The site on this target, an ABC-type phosphate/phosphonate transport system ATPase subunit from Bacillaceae, posed a problem of mixed chemistry. Its helices displayed leucines and aromatic rings alongside charged side chains, so a binder had to cover oily surface while accommodating groups that prefer water.

Target sequence: MEKEHYIKIKQDELIKFKELFFNFQYESERLENVLCGFLNDHNLGTLFLNWLMQQKKQSESDDMINEVYGDIDELITRFNYYFLNN

Starting minibinder, 71 residues: MAKKKKTKLSKKEREKEQRFRKYFIKAVLRFLLELYRKAEEANGGGGDDDESEALRELYLILKELYKAVAN

Modelled complex:
């Protein structure tokens, strides 16, 4: 009901994601940083945080969500850390 | 002699950080995949303009990344 997609994808972003796929097993820390940067560059941080809180809410009645994502409160904390430091 | 930098985290703590990073990456990728699906639905199942094509290409790349992280 609210926003349509606001993401405008640049060619260099697509190339960066392709490179990270190629190197994923060696560079998971870099992948995390690039993904957080992508969220920030496209102003998706609030949407992602809201999405995490929705997953947390659903996890109270669906244990498979906890199996997929682990401790969602810690994911929320980690995401806030990245916005404060990068 | 001591060629290694100060590795202060125990093996247990490093394994925990690696698992947590994997969960975090998985969550971000899943969010982006779901965001794409919602954008596709709002756009009537996908237009053929340049923006829609770029979003589809991004979606395919993110799917491959998600598979790699999940394994």
């Amino acid at each position: 009901m609210e926003k349509e997609h606001y993401i405008k994808i640049k060619q260099d972003e697509l190339i960066k994601f392709k490179e990270l796929f190629f190197n994923f097993q060696y560079e998971s820390e870099r992948l995390e940083n690039v993904l957080c940067g992508f969220l920030n560059d496209h102003n998706l941080g609030t949407l992602f945080l809201n999405w995490l809180m929705q997953q947390k809410k659903q996890s109270e009645s669906d244990d498979m969500i906890n199996e997929v994502y682990g401790d969602i409160d810690e994911l929320i904390t980690r995401f806030n850390y990245y916005f404060l430091n990068n | 002699m001591a060629k290694k930098k100060k590795t202060k985290l125990s093996k247990k703590e490093r394994e925990k950080e690696q698992r947590f990073r994997k969960y975090f990456i998985k969550a971000v990728l899943r969010f982006l995949l779901e965001l794409y699906r919602k954008a596709e639905e709002a756009n009537g199942g996908g237009g053929d303009d340049d923006e829609s094509e770029a979003l589809r290409e991004l979606y395919l790349i993110l799917k491959e990344l998600y598979k790699a992280v999940a394994n």

All structures and binding effects described here were predicted by computation, not measured in a laboratory.

The binder's first helix lay against target residues including Leu39, Phe48, Trp51 and Arg78, and its second against target Ile9, Phe17, Lys18 and Phe21. Each variant made several swaps in the baseline, the best binder so far, which at first was the starting design.

The first variant put aspartate in place of Lys26, isoleucine in place of Phe31 and phenylalanine in place of Glu64. It was strongly disfavored by the calculation. No reliable binding arrangement emerged, so the new contacts were unknown. Binder Phe31 had rested against target Leu39, Leu47, Phe48 and Trp51, making the loss of its ring one plausible cause.

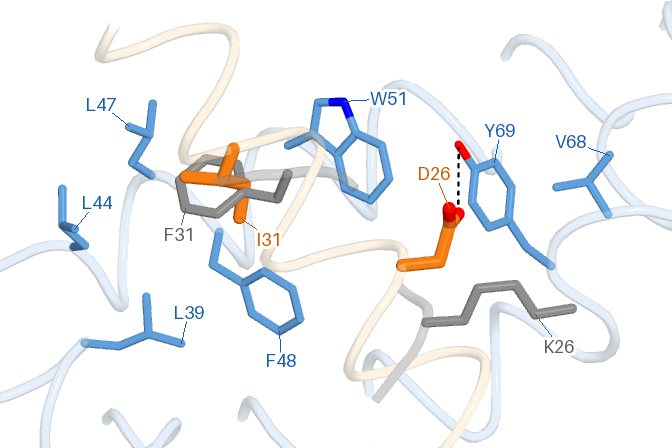
Isoleucine in place of Phe31 and aspartate in place of Lys26 appear near target Phe48, Trp51 and Tyr69, with old side chains gray, new ones orange and target residues blue. Throughout, dashed lines are the polar contacts of just the one model drawn; some don't hold up in repeat predictions, and the text doesn't count them.

With glutamate in place of Tyr23, asparagine in place of Phe31, valine in place of Glu34 and glycine in place of Ala54, the modelled interaction got much weaker. Again the binder could not be placed with confidence. The swaps removed two interface rings and binder Glu34's hydrogen bond to target Trp51, and glycine may have loosened the second helix.

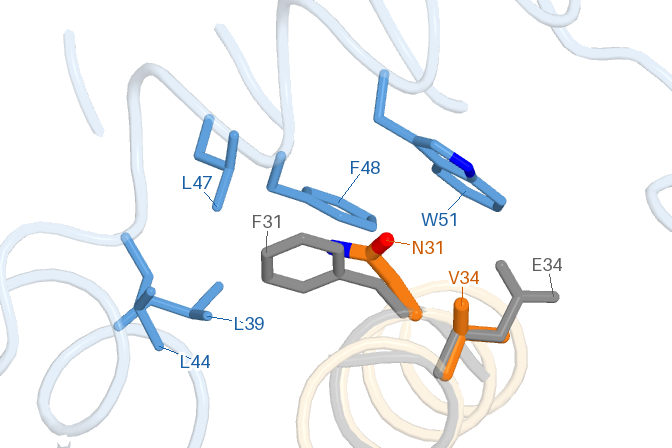
Asparagine in place of Phe31 and valine in place of Glu34 appear with target Leu47, Phe48 and Trp51.

Proline in place of Ala2, isoleucine in place of Val28 and methionine in place of Leu65 were together computed to be favorable. Binder Pro2 reached target Tyr82, while binder Ile28 brought an extra carbon to the same partners, target Leu35, Leu39 and Phe48. The flexible methionine gave up target Phe17 but added target Leu20 and Phe24. Fuller nonpolar packing probably helped, and all three swaps entered the baseline.

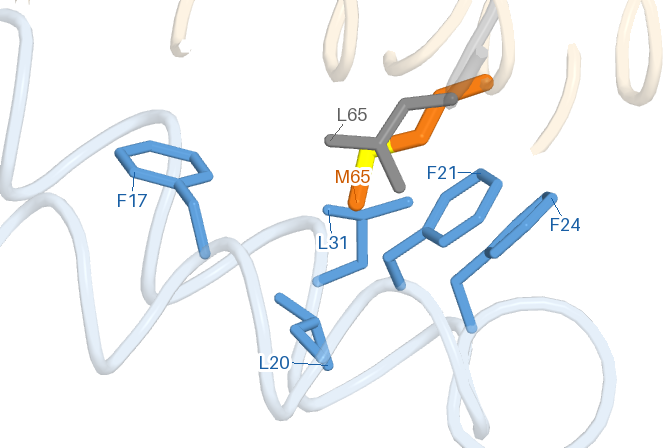
Methionine in place of Leu65 is shown among target Phe17, Leu20, Phe21 and Phe24.

Alanine in place of Ile25, lysine in place of Glu57 and tryptophan in place of Met65 weakened the modelled interaction. Alanine only grazed the surface around target Leu31 that isoleucine had covered, and the charge reversal removed the salt bridge to target Lys18. Tryptophan, despite its size, lost target Leu20 and Phe24.

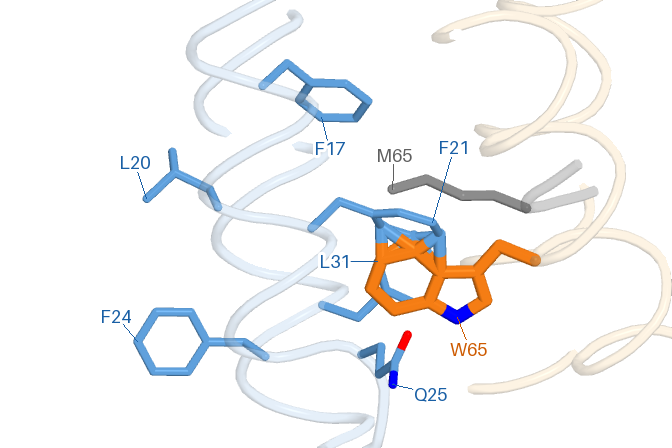
Tryptophan in place of Met65 is drawn with target Leu20, Phe21, Phe24 and Leu31.

The next variant, with histidine in place of Lys26, aspartate in place of Leu32 and glutamate in place of Leu55, was computed to be unfavorable. Histidine kept the hydrogen bond to the backbone of target Val68. The acids, however, hardly engaged the leucines' former partners, target Phe38, Leu39, Ile7 and Ile9, probably because burying charge against oily groups is costly.

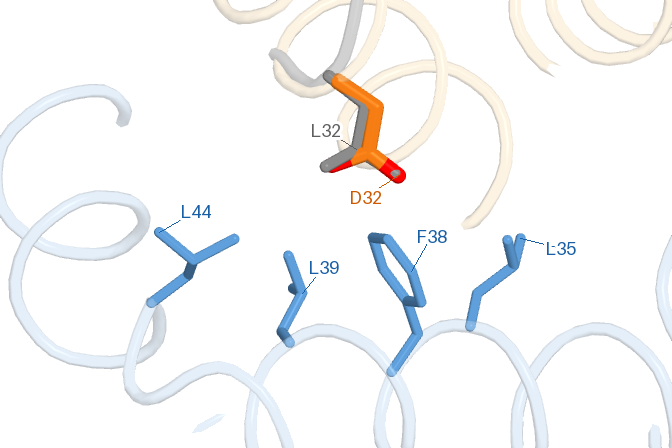
Aspartate in place of Leu32 appears beside target Leu35, Phe38 and Leu39.

Leucine in place of Phe24, histidine in place of Arg30 and phenylalanine in place of Leu35 were disfavored by the calculation. The new leucine fell short of target Cys36, Arg78, Phe79 and Tyr82, which the ring had reached. Histidine gained a hydrogen bond to target Tyr69 and phenylalanine met target Ile7, but these gains apparently did not compensate.

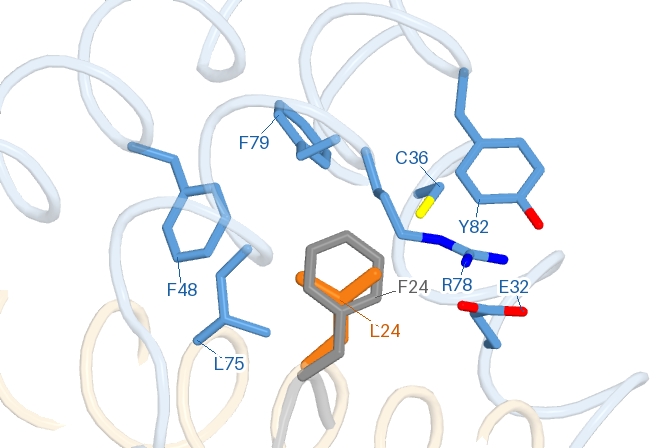
Leucine in place of binder Phe24 is shown with target Cys36, Leu75, Phe79 and Tyr82.

Combining proline in place of Glu17, methionine in place of Leu29, tyrosine in place of Phe31 and alanine in place of Tyr66 made the modelled interaction far weaker. The methionine and tyrosine kept their predecessors' partners, but the salt bridge from binder Glu17 to target Arg78 vanished. Proline may also have disturbed the helix, and tyrosine's hydroxyl may have suited its oily surroundings poorly.

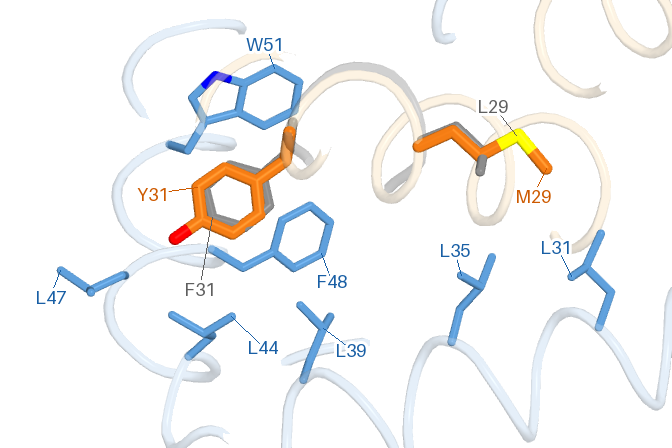
Tyrosine in place of Phe31 and methionine in place of Leu29 appear with target Leu35, Phe48 and Trp51.

Valine in place of Met1, valine in place of Ala27 and phenylalanine in place of Tyr66 were computed to be unfavorable. Binder Val27 exchanged target Tyr69 for Trp51 and Leu75, while neighboring binder Lys26 lost its hydrogen bond and packing with target Val68. A branched side chain may have crowded a spot where alanine allowed close approach.

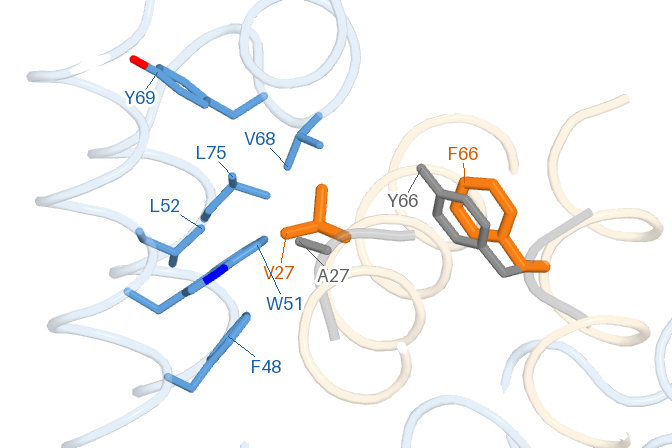
Valine in place of Ala27 and phenylalanine in place of Tyr66 are drawn with target Trp51, Val68 and Tyr69.

A variant carrying alanine in place of Pro2, proline in place of Glu17, alanine in place of Phe31 and tyrosine in place of Leu58 was heavily disfavored by the calculation. The binder shifted, and its Ala31 could not reach target Leu39 or Leu47. Although tyrosine formed a hydrogen bond to the backbone of target Ile9, the salt bridges to target Arg78 and Lys18 disappeared.

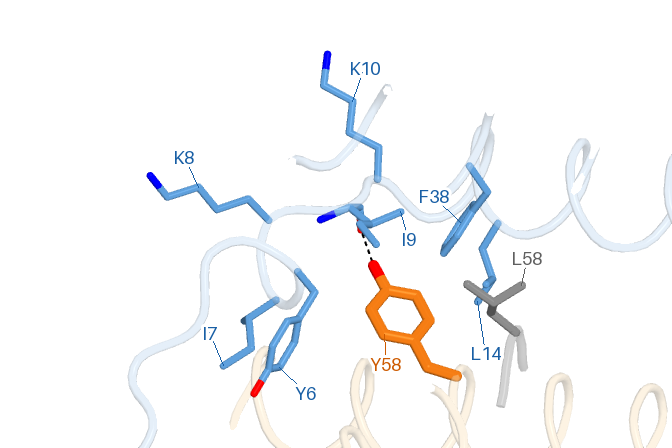
Tyrosine in place of Leu58 appears with target Ile9, Leu14 and Phe38.

With asparagine in place of Arg30 and aspartate in place of both Glu57 and Glu64, the modelled interaction got weaker. Asparagine kept arginine's partners and added a hydrogen bond to target Tyr69. Binder Asp57 retained the negative charge yet lost the salt bridge to target Lys18, suggesting that reach mattered as well as charge.

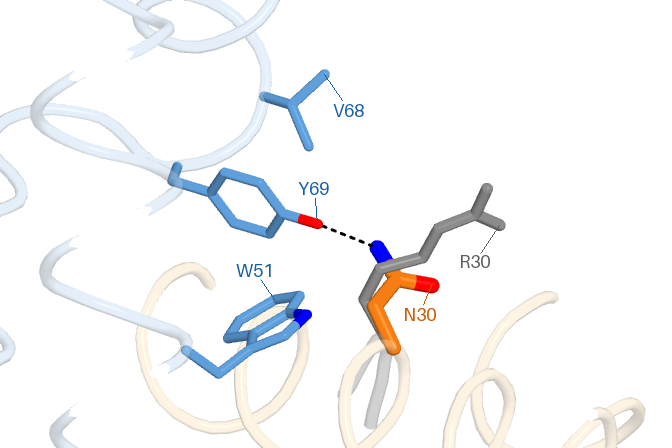
Asparagine in place of Arg30 is shown beside target Trp51, Val68 and Tyr69.

Arginine in place of Ile25, glycine in place of Leu32 and phenylalanine in place of Leu58 were computed to be highly unfavorable. The binder moved on the target. Of isoleucine's partners, arginine kept only target Leu31, and glycine offered no side chain to target Phe38 and Leu39. Thinner packing along the first helix was a likely cause.

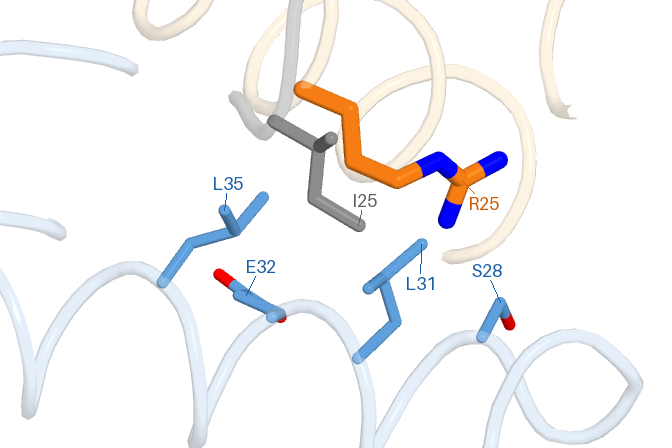
Arginine in place of Ile25 is drawn with target Ser28, Leu31, Glu32 and Leu35.

Next came alanine in place of Ile28, aspartate in place of Asn43 and arginine in place of Tyr66, a set disfavored by the calculation. Alanine still touched target Leu35 but lost target Leu39 and Phe48, probably leaving a gap. Binder Asn43's hydrogen bond to the target also disappeared.

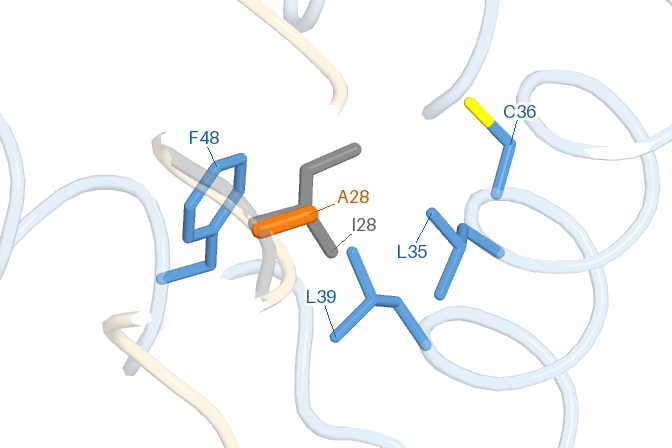
Alanine in place of Ile28 appears among target Leu35, Leu39 and Phe48.

Tryptophan in place of Phe20, glutamine in place of Arg30 and proline in place of Glu57 gave a weaker modelled interaction. The larger ring picked up target Gly70 and Asp71 but left target Arg78, while glutamine kept arginine's partners. Proline removed the salt bridge to target Lys18 and may have strained the second helix.

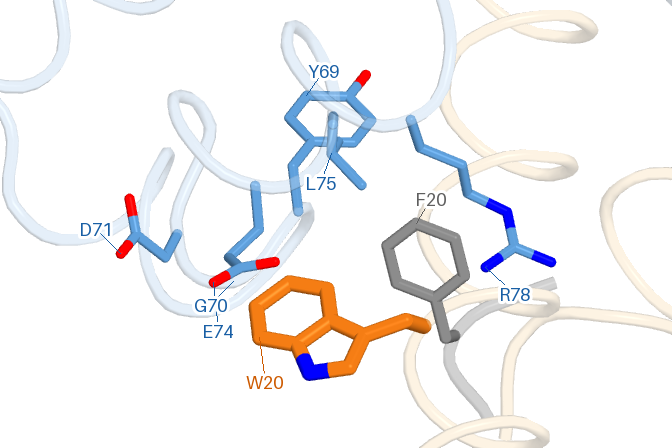
Tryptophan in place of Phe20 is shown with target Asp71, Glu74, Leu75 and Arg78.

Another variant had valine in place of Pro2, asparagine in place of Glu17, valine in place of Leu32 and arginine in place of Glu64, and was computed to be unfavorable. The salt bridge to target Arg78 became a hydrogen bond, and the other new residues made no lasting contact. Binder Val32, though nonpolar, seemed too short for target Phe38 and Leu39.

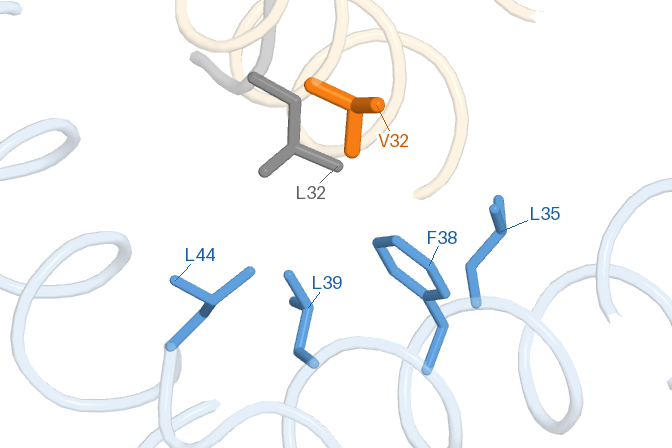
Valine in place of Leu32 is drawn near target Phe38 and Leu39.

Glycine in place of Met1, asparagine in place of Leu29, aspartate in place of Glu64 and leucine in place of Met65 were disfavored by the calculation. The binder settled differently, with the glycine, asparagine and aspartate all disengaged. The restored leucine met only target Phe21, less than it had covered in the starting design, so the accompanying swaps probably contributed.

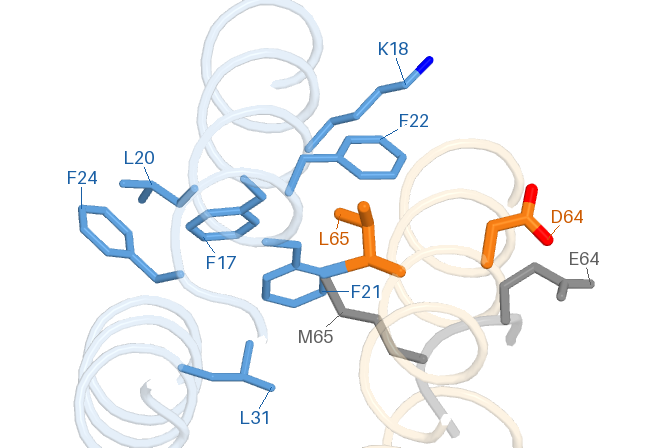
Leucine in place of Met65 and aspartate in place of Glu64 appear with target Leu20, Phe21 and Phe24.

With serine in place of Met1, tyrosine in place of Phe24, glutamate in place of Asp50 and phenylalanine in place of Ala68, the modelled interaction got stronger. Binder Phe68 set a ring against target Phe24 and extended to target Gln25, a plausible source of the gain. Binder Tyr24 kept most of the old ring's partners but lost target Phe48 and Tyr82, and the serine and glutamate made no stable contact. No swap could be credited alone, and all four joined the baseline.

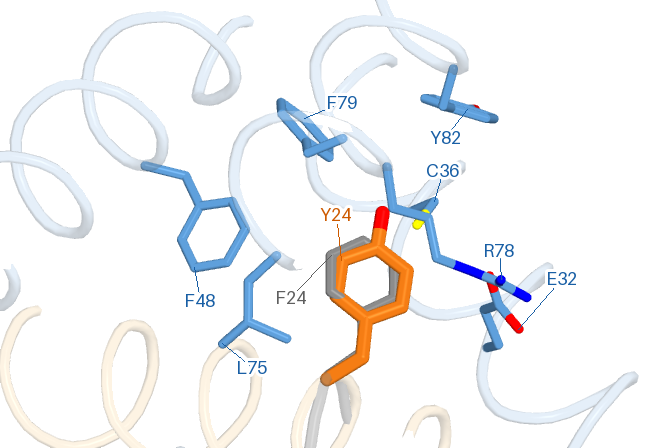
Tyrosine in place of binder Phe24 is shown among target Glu32, Cys36, Leu75, Arg78 and Phe79.

Phenylalanine in place of Tyr24, histidine in place of Ile25 and glutamine in place of Arg30 were computed to be strongly unfavorable. Each position kept its partners, and histidine even added a hydrogen bond to target Glu32. Binder Arg21 lost its packing against target Ser28 and Glu32, but the contacts did not readily explain so large a drop.

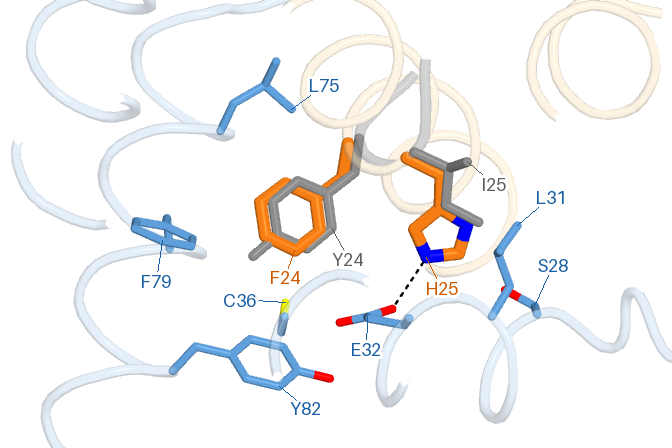
Phenylalanine in place of Tyr24 and histidine in place of Ile25 appear with target Ser28, Glu32 and Phe79.

Tyrosine in place of Leu32, arginine in place of Glu57, valine in place of Leu62 and histidine in place of Phe68 left the modelled interaction much weaker. Tyrosine kept leucine's partners, but arginine forfeited the salt bridge to target Lys18 and valine lost target Phe17. Histidine left target Phe24 for Phe21 and Phe22 and hydrogen-bonded to target Gln25. The losses along the second helix probably outweighed those gains.

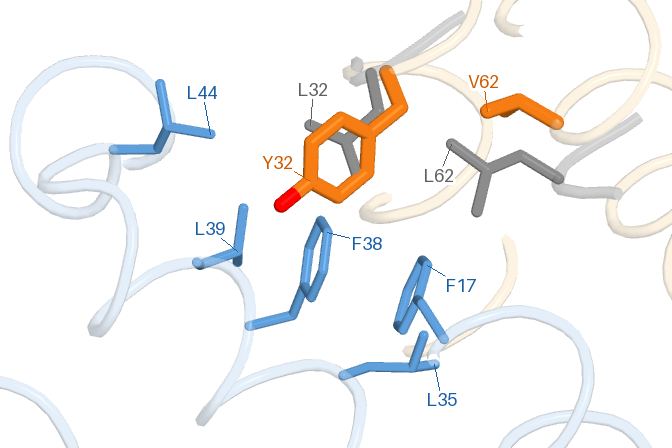
Tyrosine in place of Leu32 and valine in place of Leu62 are drawn with target Phe17, Phe38 and Leu39.

A variant with phenylalanine in place of Tyr23, valine in place of Ala27, phenylalanine in place of Ile28 and tyrosine in place of Leu58 was sharply disfavored by the calculation. The binder changed position, its Phe28 reaching target Phe17 and Phe38 while leaving target Phe48, and its Phe23 losing target Tyr69 and Gly70. The added bulk may have pushed the first helix out of its seat.

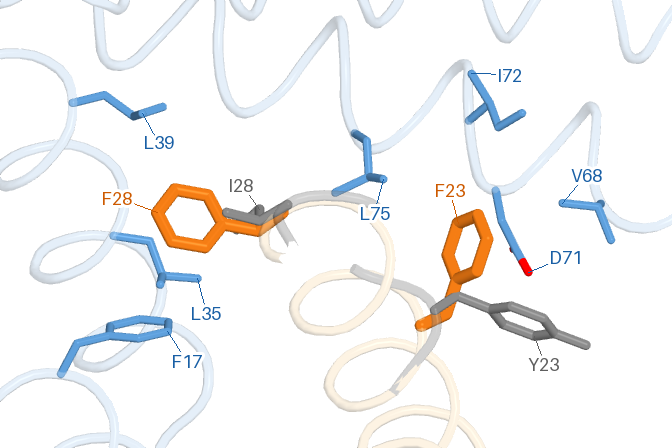
Phenylalanine in place of both Tyr23 and Ile28 appears with target Phe17, Leu39, Val68 and Leu75, the old binder overlaid on the new pose.

The best design overall was the baseline carrying Ser1, Pro2, Tyr24, Ile28, Glu50, Met65 and Phe68, whose modelled interaction was much stronger than the starting design's and whose interface was predicted with confidence.

Final sequence: SPKKKKTKLSKKEREKEQRFRKYYIKAILRFLLELYRKAEEANGGGGDDEESEALRELYLILKEMYKFVAN

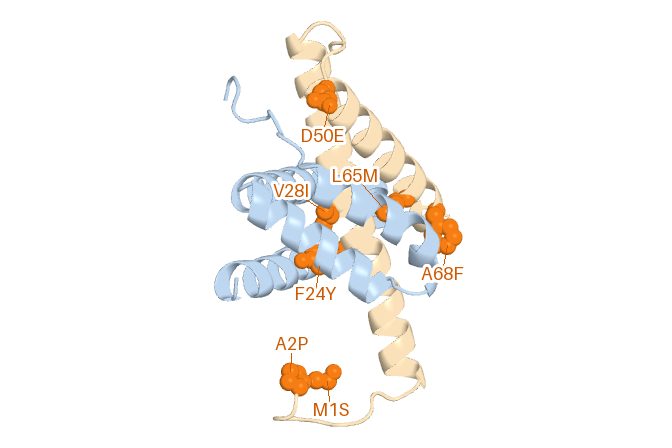
The whole final complex is shown with the target pale blue, the binder pale orange and the side chains that differ from the start as orange spheres.

Because swaps always came in groups, the preferences at single positions remained inferences. On the binder's first helix, the predictions favored a closely fitted nonpolar core: phenylalanine at 31 against target Leu39, Leu47, Phe48 and Trp51, an aromatic ring at 24 against target Cys36, Leu75 and Phe79, isoleucine at 25 and 28, leucine at 32 and a small alanine at 27. On the second helix they favored leucine at 58 and 62 near target Phe17, methionine at 65 against target Leu20 and Phe21, and phenylalanine at 68 against target Phe24.

Around that core, the predictions favored keeping binder Glu17 and Glu57 paired with target Arg78 and Lys18, and binder Lys26 and Arg30 alongside target Tyr69. They went against variants that shrank core side chains or made them polar, put proline or glycine into the helices, or introduced rings at binder positions 28 and 58. An added hydrogen bond was not enough to offset such changes, and the favored designs extended nonpolar packing while leaving the existing salt bridges intact.